The starting design is a 74-residue minibinder that lays its second and fourth helices against a site made mostly of strands on the Holliday junction resolvase RusA, a prophage-encoded endonuclease from Deinococcus. Every structure and outcome here is predicted, and none is measured.

Target sequence: MLSLWIPGEALSLNNAYFNRRGGGRTLTPEGRAFKAHVKHLVLQERPALPARGRLALTLQFHGHWETKAGEPRRRDLSNAVKLLEDALFDALGMDDCRVRALSVTATQSDTPGMFVRLETI

Starting binder: SELVERVKTMNLQQAKQQAGDLIFDVVSKKIEPDEGIAVGEALLKRLRSFPDSPLVRMLLTVANVSIARAKRQQ

This is the structural model for those sequences.
């Protein structure tokens, strides 16, 4: 099982890459820093997960998800999920197609961070 | 509460599991705010009894975030 708190604000996929002329995409400096940050924490945790089988992934995005008036901010949660999932499975050296259950929440918090749990089904 | 009492004798792996369950239950509103605060405080006390480590520091953060979130729900 992996259980991890990643300090900092979520990064959107749209801010992590830019398109190259001639096709493909390139990591922005922010995207590179985010993936390195996630990788460092995953490797420090030393997770023990099986090489095969189904996985359940839980993601909570803590931070500035609401306006001062308490309304949802215009932040794309799905793009934050895509980037965090990409960074996680890249760091683990694992295929994300193994994810068969996904739970995602964005919540207002004064302590920005991402809670990640990955476990066998 | 029964859960608060159980936390007092958890080993580090049990405390890790409980911290993850707590932040999930608090965020999902599956635990009463007062109970979430009580469990979170018990976790902080229990975690401080372990040798300092990156894992213990991470779990202290999770417990503190859980308490802060539960207080907002009151």
């Amino acid at each position: 099982m992996l259980s991890l708190w990643i300090p900092g604000e979520a990064l959107s996929l749209n801010n992590a890459y830019f398109n190259r002329r001639g096709g493909g995409r390139t990591l922005t400096p922010e995207g590179r820093a985010f993936k390195a940050h996630v990788k460092h924490l995953v490797l420090q945790e030393r997770p023990a997960l099986p090489a095969r089988g189904r996985l359940a992934l839980t993601l909570q995005f803590h931070g500035h998800w609401e306006t001062k008036a308490g309304e949802p901010r215009r932040r794309d949660l799905s793009n934050a999920v895509k980037l965090l999932e990409d960074a996680l499975f890249d760091a683990l050296g694992m295929d994300d197609c193994r994810v068969r259950a996904l739970s995602v929440t964005a919540t207002q918090s004064d302590t920005p961070g991402m809670f990640v749990r990955l476990e066998t089904i | 509460s029964e859960l608060v009492e159980r936390v007092k004798t958890m080993n580090l792996q049990q405390a890790k599991q409980q911290a993850g369950d707590l932040i999930f239950d608090v965020v999902s509103k599956k635990i009463e705010p007062d109970e979430g605060i009580a469990v979170g405080e018990a976790l902080l006390k229990r975690l401080r009894s372990f040798p300092d480590s990156p894992l213990v520091r991470m779990l202290l953060t999770v417990a503190n975030v859980s308490i802060a979130r539960a207080k907002r729900q009151q």

From binder helix 2, I23 nestles against target W5, H62 and F115, F24 meets target T58, and V27 rests on target Q60 and T105. On the same helix, K16 and D21 form salt bridges with target E45 and R117, respectively. From helix 4, M58, T61, V62 and V65 gather around target W5, while R69 hydrogen-bonds to target T107. Each mutant is made from the best binder so far, called the incumbent.

## K16H+Q17E+V27L

Problem: Were the binder to carry K16H+Q17E+V27L, how would it fare against the target?

Solution: Likely far worse than the starting design, which stays. The mutant cannot be placed reliably on the target. Histidine, shorter than lysine and mostly neutral, probably gives up the salt bridge to target E45. However, Q17E also adds charge beside target M1 and R117, and V27L adds bulk at target Q60, so the blame cannot be divided.

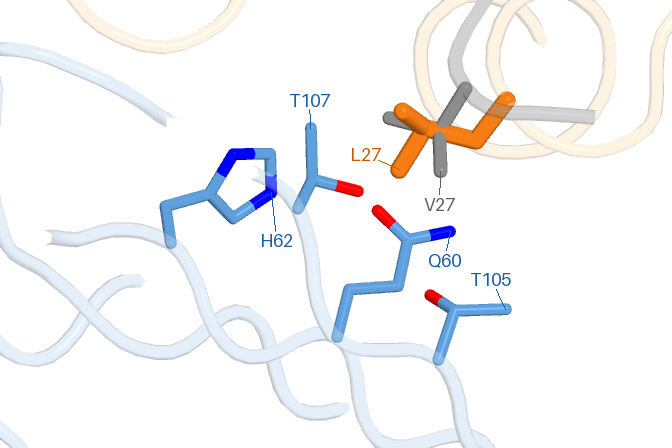
V27L beside target Q60, H62, T105 and T107, with the old side chain gray, the new one orange and target residues blue. Each close-up shows one of several predicted models, with close polar atoms joined by dashes; only those that persist from model to model count as bonds in the text.

## D21Q

Problem: After the D21Q mutation, does binding to the target go down?

Solution: Yes, predicted binding goes down. The salt bridge from binder D21 to target R117 becomes a hydrogen bond from neutral glutamine. The partner is the same, which suggests that the negative charge itself matters. D21 stays.

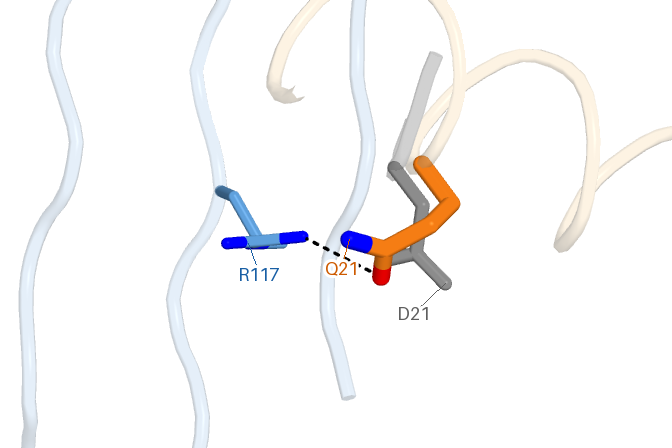
D21Q beside target R117.

## V65L

Problem: Is binding lost with V65L?

Solution: Yes, predicted binding declines steeply, so V65 is kept. Leucine still touches target W5 and T111 from helix 4, but binder I23 loses its contact with target W5. The longer side chain seems to disturb how the two helices share that tryptophan.

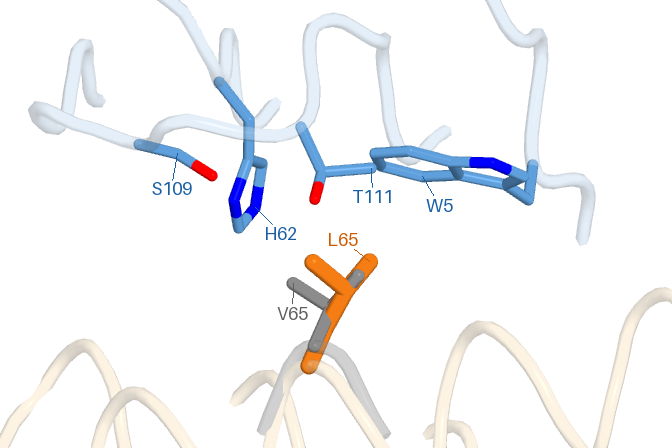
V65L among target W5, H62, S109 and T111.

## V27Q

Problem: How does the V27Q mutant bind compared with the incumbent?

Solution: It is predicted to bind more weakly and is set aside. Glutamine keeps the contact with target Q60 but trades target T105 for T107. A long, flexible polar side chain may fit this patch of strand less neatly than compact valine.

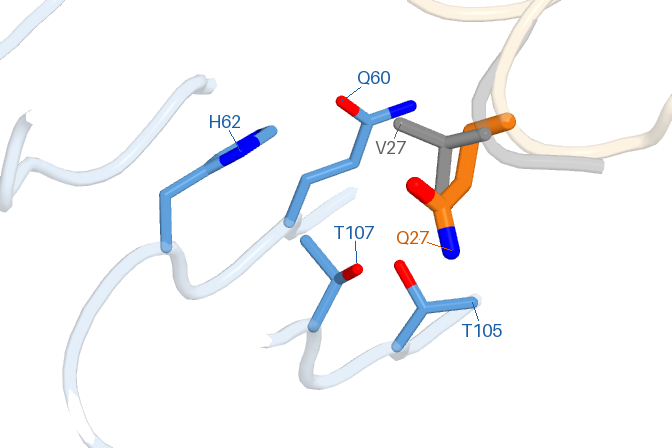
V27Q near target Q60, H62, T105 and T107.

## V27T+N64D+R69E

Problem: Does V27T+N64D+R69E make this a better binder?

Solution: No, a worse one by prediction, and the incumbent holds. Binder T27 gains a hydrogen bond to target Q60 but loses valine's contact with target T105. Binder E69 only grazes target T107 and Q108, giving up arginine's hydrogen bond. Position 64 has no lasting contact before or after. Either loss could contribute, but neither is isolated.

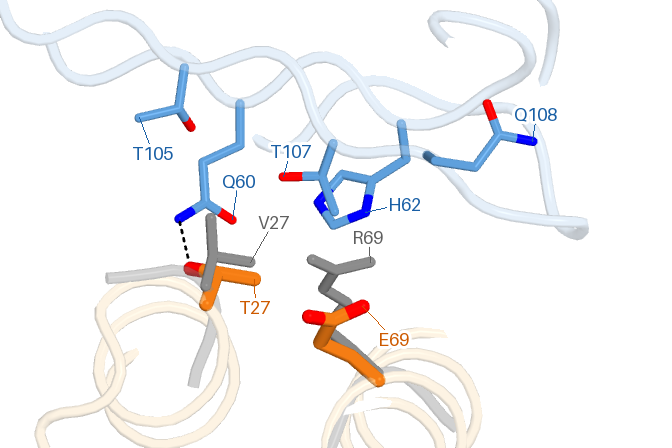
V27T and R69E with target Q60, H62, T105, T107 and Q108.

## G20Q+D21Y+I23L

Problem: In terms of binding, is G20Q+D21Y+I23L an improvement or a regression?

Solution: A large predicted regression, with no dependable bound structure, so it is dropped. On helix 2, it adds a side chain near target F115, removes the charge that pairs with target R117, and reshapes the residue lying on target W5, H62 and F115. Any of these might be responsible.

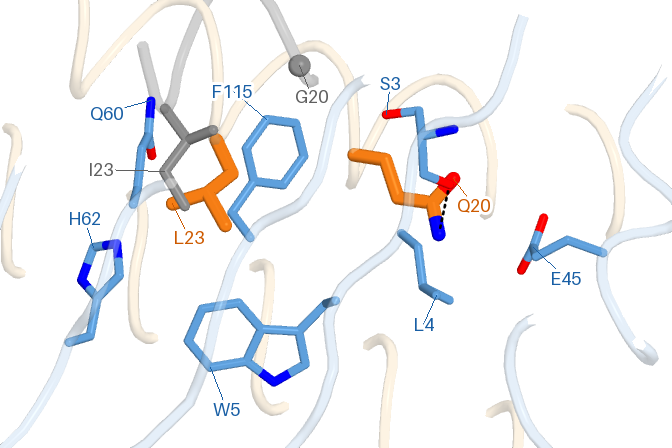
I23L and G20Q with target residues including W5, Q60, H62 and F115.

## K16N+G20W+R72Y

Problem: How would a binder carrying K16N+G20W+R72Y fare relative to the incumbent?

Solution: Likely far worse, and nothing is carried forward. Asparagine cannot preserve the salt bridge to target E45, tryptophan needs much more room than glycine near target F115, and tyrosine replaces an arginine that brushes target Q108. With no trustworthy model of the complex, the cause stays open.

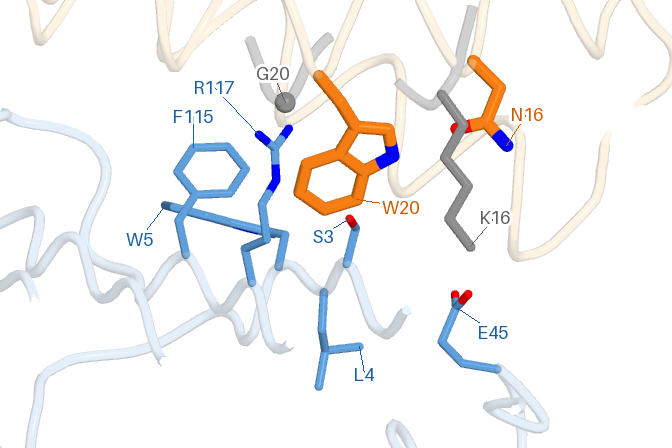
G20W and K16N with target S3, L4, W5, E45, F115 and R117.

## V65I

Problem: Does binding go down after the V65I mutation?

Solution: Yes, it is computed to fall, and valine stays. Isoleucine keeps the contacts with target W5 and T111, yet binder I23 parts from target W5 and binder V27 from target T105. Even one extra carbon on helix 4 may be enough to unsettle helix 2.

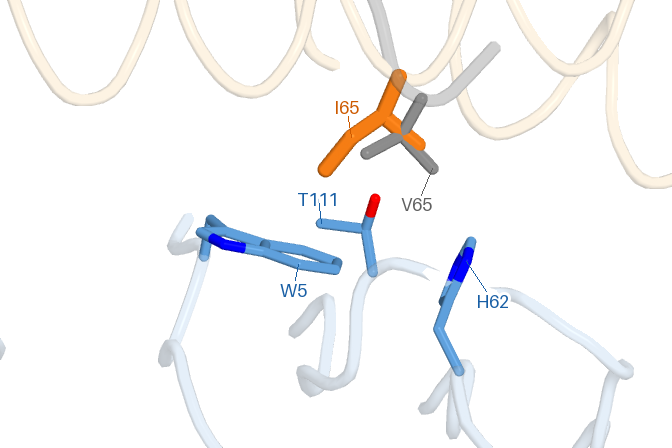
V65I beside target W5, H62 and T111.

## V65A

Problem: Does V65A cost the design any binding?

Solution: Yes, predicted binding drops sharply, and the mutant is discarded without a convincing placement. Alanine probably leaves a gap where valine meets target W5 and T111. Since leucine and isoleucine also lose ground, this position appears to need a closely matched size.

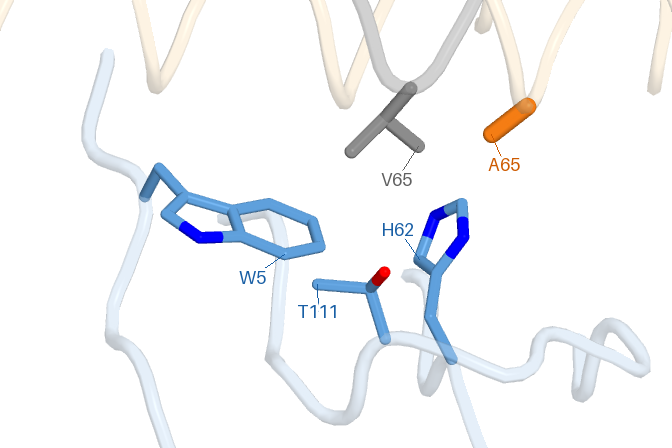
V65A with target W5, H62 and T111.

## K30R

Problem: Compared with the incumbent, how does the K30R mutant bind?

Solution: It is predicted to bind more tightly and becomes the incumbent. Position 30 lies in a binder loop, and neither lysine nor arginine, both positive, makes steady contact with the target. The contacts do not explain the gain.

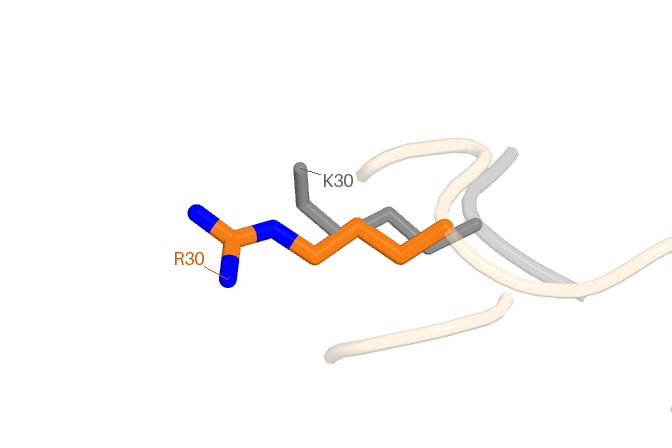
K30R, with no target residue close enough to be drawn.

## K16Y+F24E+R69Y

Problem: Does K16Y+F24E+R69Y improve the binder?

Solution: No, it is predicted to be much worse and is not kept. No reliable complex emerges. The mutations replace the binder's partners for target E45, T58 and T107 all at once. Losing the salt bridge may matter, but so may the overall shift toward negative charge.

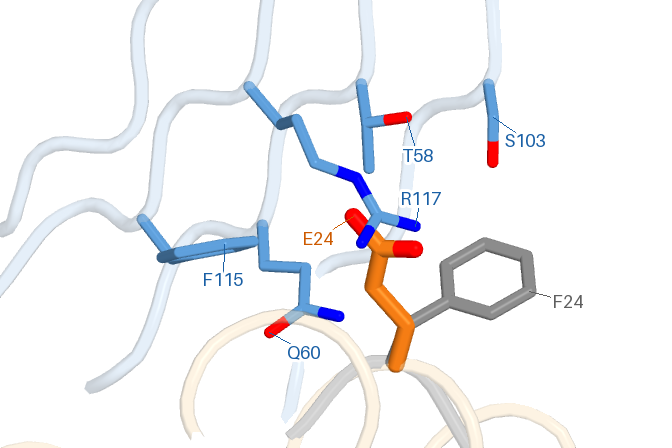
F24E laid onto the earlier design's pose, near target T58, Q60, S103, F115 and R117.

## F24A+L55K+R69Q

Problem: Is F24A+L55K+R69Q an improvement or a regression in binding?

Solution: A predicted improvement, and all three mutations enter the incumbent. Binder Q69 keeps the hydrogen bond to target T107 and adds one to the backbone of target Q108. Binder A24 gives up phenylalanine's packing on target T58, binder K55 just reaches target E45, and binder V65 loses contact with target H62. The new hydrogen bond is a plausible contributor, although the gain belongs to the set.

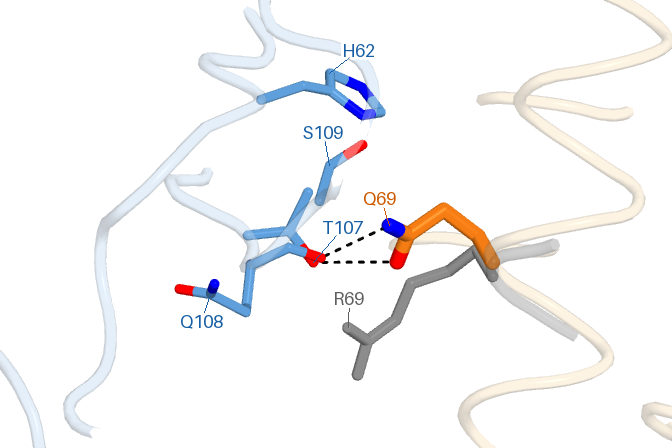
R69Q beside target H62, T107, Q108 and S109.

## G20A

Problem: Were the binder to carry G20A, how would it compare with the incumbent?

Solution: Likely on par, so it is not adopted. Glycine skims target S3, F115 and R117, whereas alanine's methyl group settles on F115. Binder R30 also comes close to target R117, and repulsion between the two may offset the added packing.

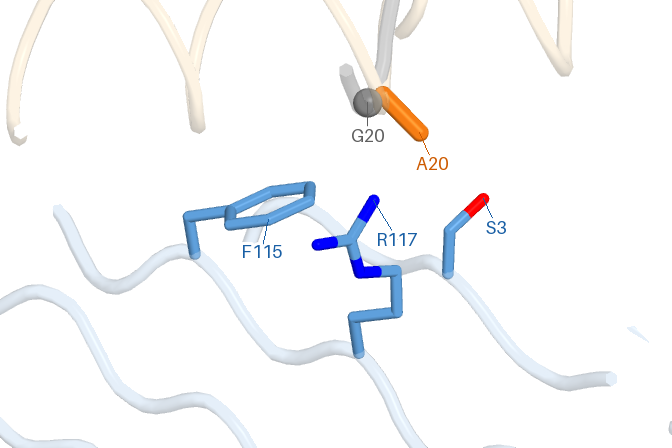
G20A near target S3, F115 and R117.

## Q69E

Problem: With the Q69E mutation, does binding fall?

Solution: Yes, it is expected to fall, and Q69 stays. The hydrogen bonds to target T107 and Q108 disappear, perhaps because glutamate has glutamine's shape but cannot donate a hydrogen bond. Binder V62 and V65 gain packing on target W5 and H62, respectively, while binder Q17, M58 and R72 lose theirs on target M1, L4 and Q108.

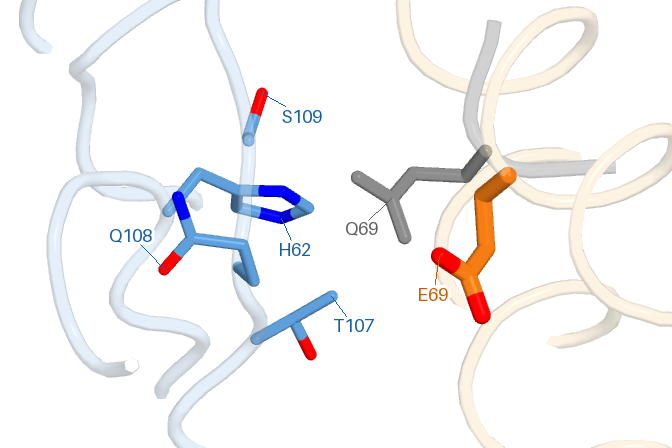
Q69E with target H62, T107, Q108 and S109.

## M58L+V65S+R72T

Problem: Is binding lost with M58L+V65S+R72T?

Solution: Yes, predicted binding declines greatly, leaving no credible placement, and the incumbent stands. All three positions are on helix 4, where M58 contacts target L4 and W5, V65 target W5 and T111, and R72 target Q108. Small, polar serine is a suspect given the V65A result, but it is not tested alone.

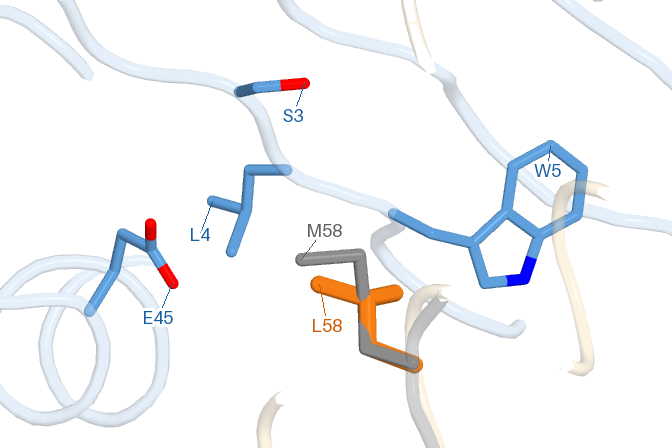
M58L laid onto the earlier design's pose, near target S3, L4, W5 and E45.

## Q69I

Problem: How does binding by the Q69I mutant compare with the incumbent's?

Solution: It is modelled as weaker, so glutamine remains. Isoleucine leans on target T107, but its side chain cannot hydrogen-bond to that residue or to the backbone of target Q108. Nonpolar contact seems a poor substitute at this polar spot.

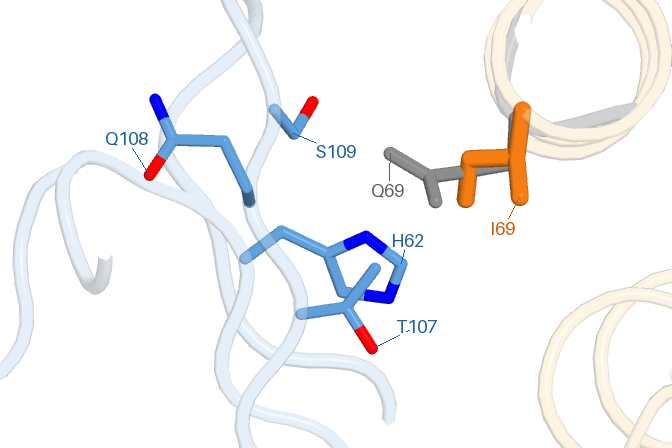
Q69I near target H62, T107, Q108 and S109.

## G20Y

Problem: Does G20Y make this a better binder?

Solution: Yes, by prediction it does, and Y20 joins the incumbent. Where glycine hardly reaches the target, tyrosine lies against target S3, L4 and F115, apparently filling unused space. Binder A24, V62 and V65 also gain packing on target F115, W5 and H62, respectively, although binder Q17 leaves target M1 and binder M58 leaves target L4. Glutamine and tryptophan appear here only alongside other mutations, so their poor results do not rule out a large side chain.

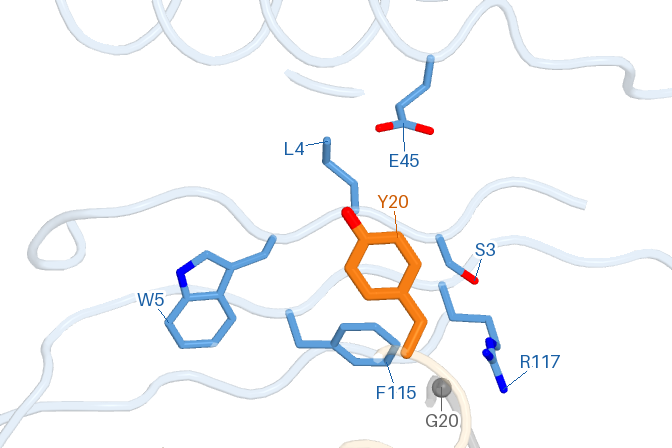
G20Y among target S3, L4, W5, E45, F115 and R117.

## I23N

Problem: For binding, is I23N an improvement or a regression over the incumbent?

Solution: A severe predicted regression, so I23 is retained. Isoleucine fits against target W5, H62 and F115 while its backbone hydrogen-bonds to target Q60. Asparagine has a hydrogen bond to that glutamine but none of the packing, suggesting that the three aromatic rings need a nonpolar partner.

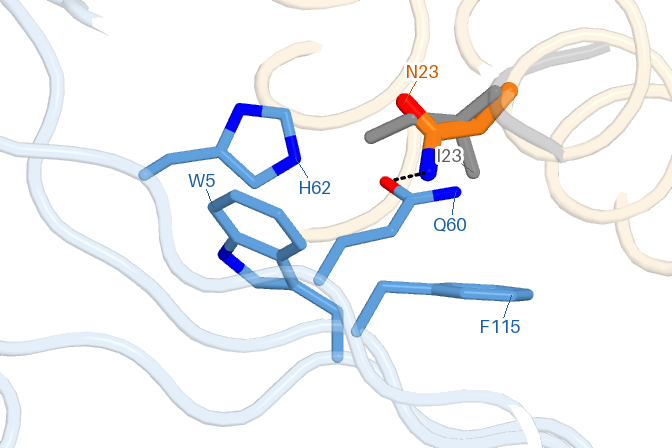
I23N among target W5, Q60, H62 and F115.

## V27H

Problem: Were the binder to carry V27H, how would it fare?

Solution: Likely worse than the incumbent, which keeps V27. Histidine preserves the packing on target Q60 and T105 and adds a hydrogen bond to the latter. However, binder Q69 loses its contact with target H62 and its hydrogen bond to target T107, so the larger ring may cost more nearby than it gains locally.

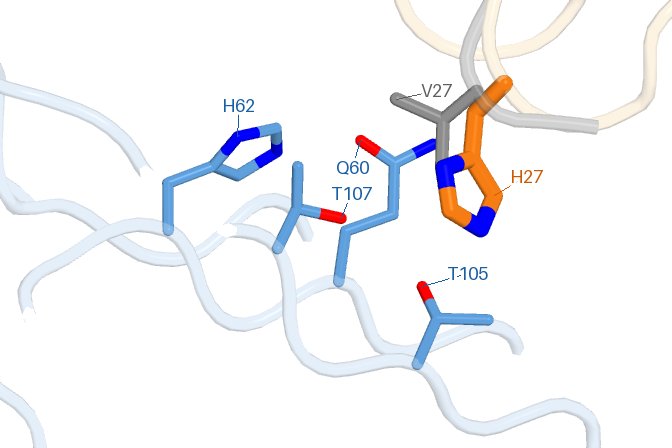
V27H beside target Q60, H62, T105 and T107.

## What the target wants

The best design carries G20Y+F24A+K30R+L55K+R69Q. It is predicted to bind far better than the starting design, and its interface is modelled with confidence.

Final binder: SELVERVKTMNLQQAKQQAYDLIADVVSKRIEPDEGIAVGEALLKRLRSFPDSPKVRMLLTVANVSIAQAKRQQ

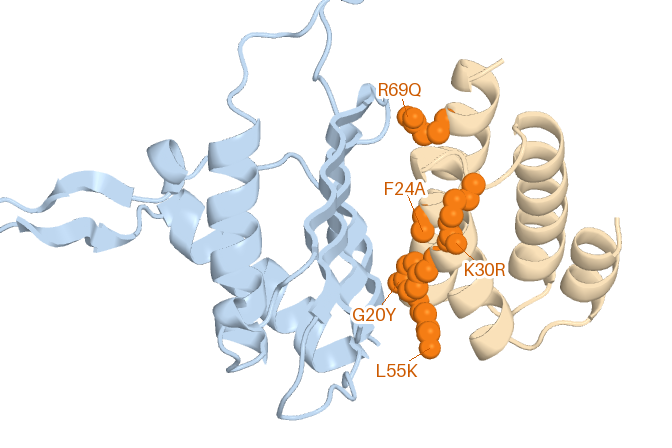
The whole final complex, with the target pale blue, the binder pale orange and side chains that differ from the start as orange spheres.

The predictions favor a closely fitted nonpolar core over target W5, H62 and F115. Binder I23 touches all three, while M58, V62 and V65 cover the tryptophan. Valine outperforms every replacement tried at binder positions 27 and 65. Position 20, by contrast, has room for a tyrosine against target S3, L4 and F115, with a small alanine sufficing nearby at 24.

Around that core, they favor matched polar partners: an acid at binder position 21 for target R117, and glutamine at 69 for target T107 and the Q108 backbone. Binder K16 keeps its salt bridge to target E45, though its value is never tested alone, and R30 helps for no visible reason.

The changes to avoid, by these predictions, are a polar side chain at binder position 23, anything larger or smaller than valine at 65, bulky polar groups at 27, loss of the charge at 21, and acidic or purely nonpolar side chains at 69.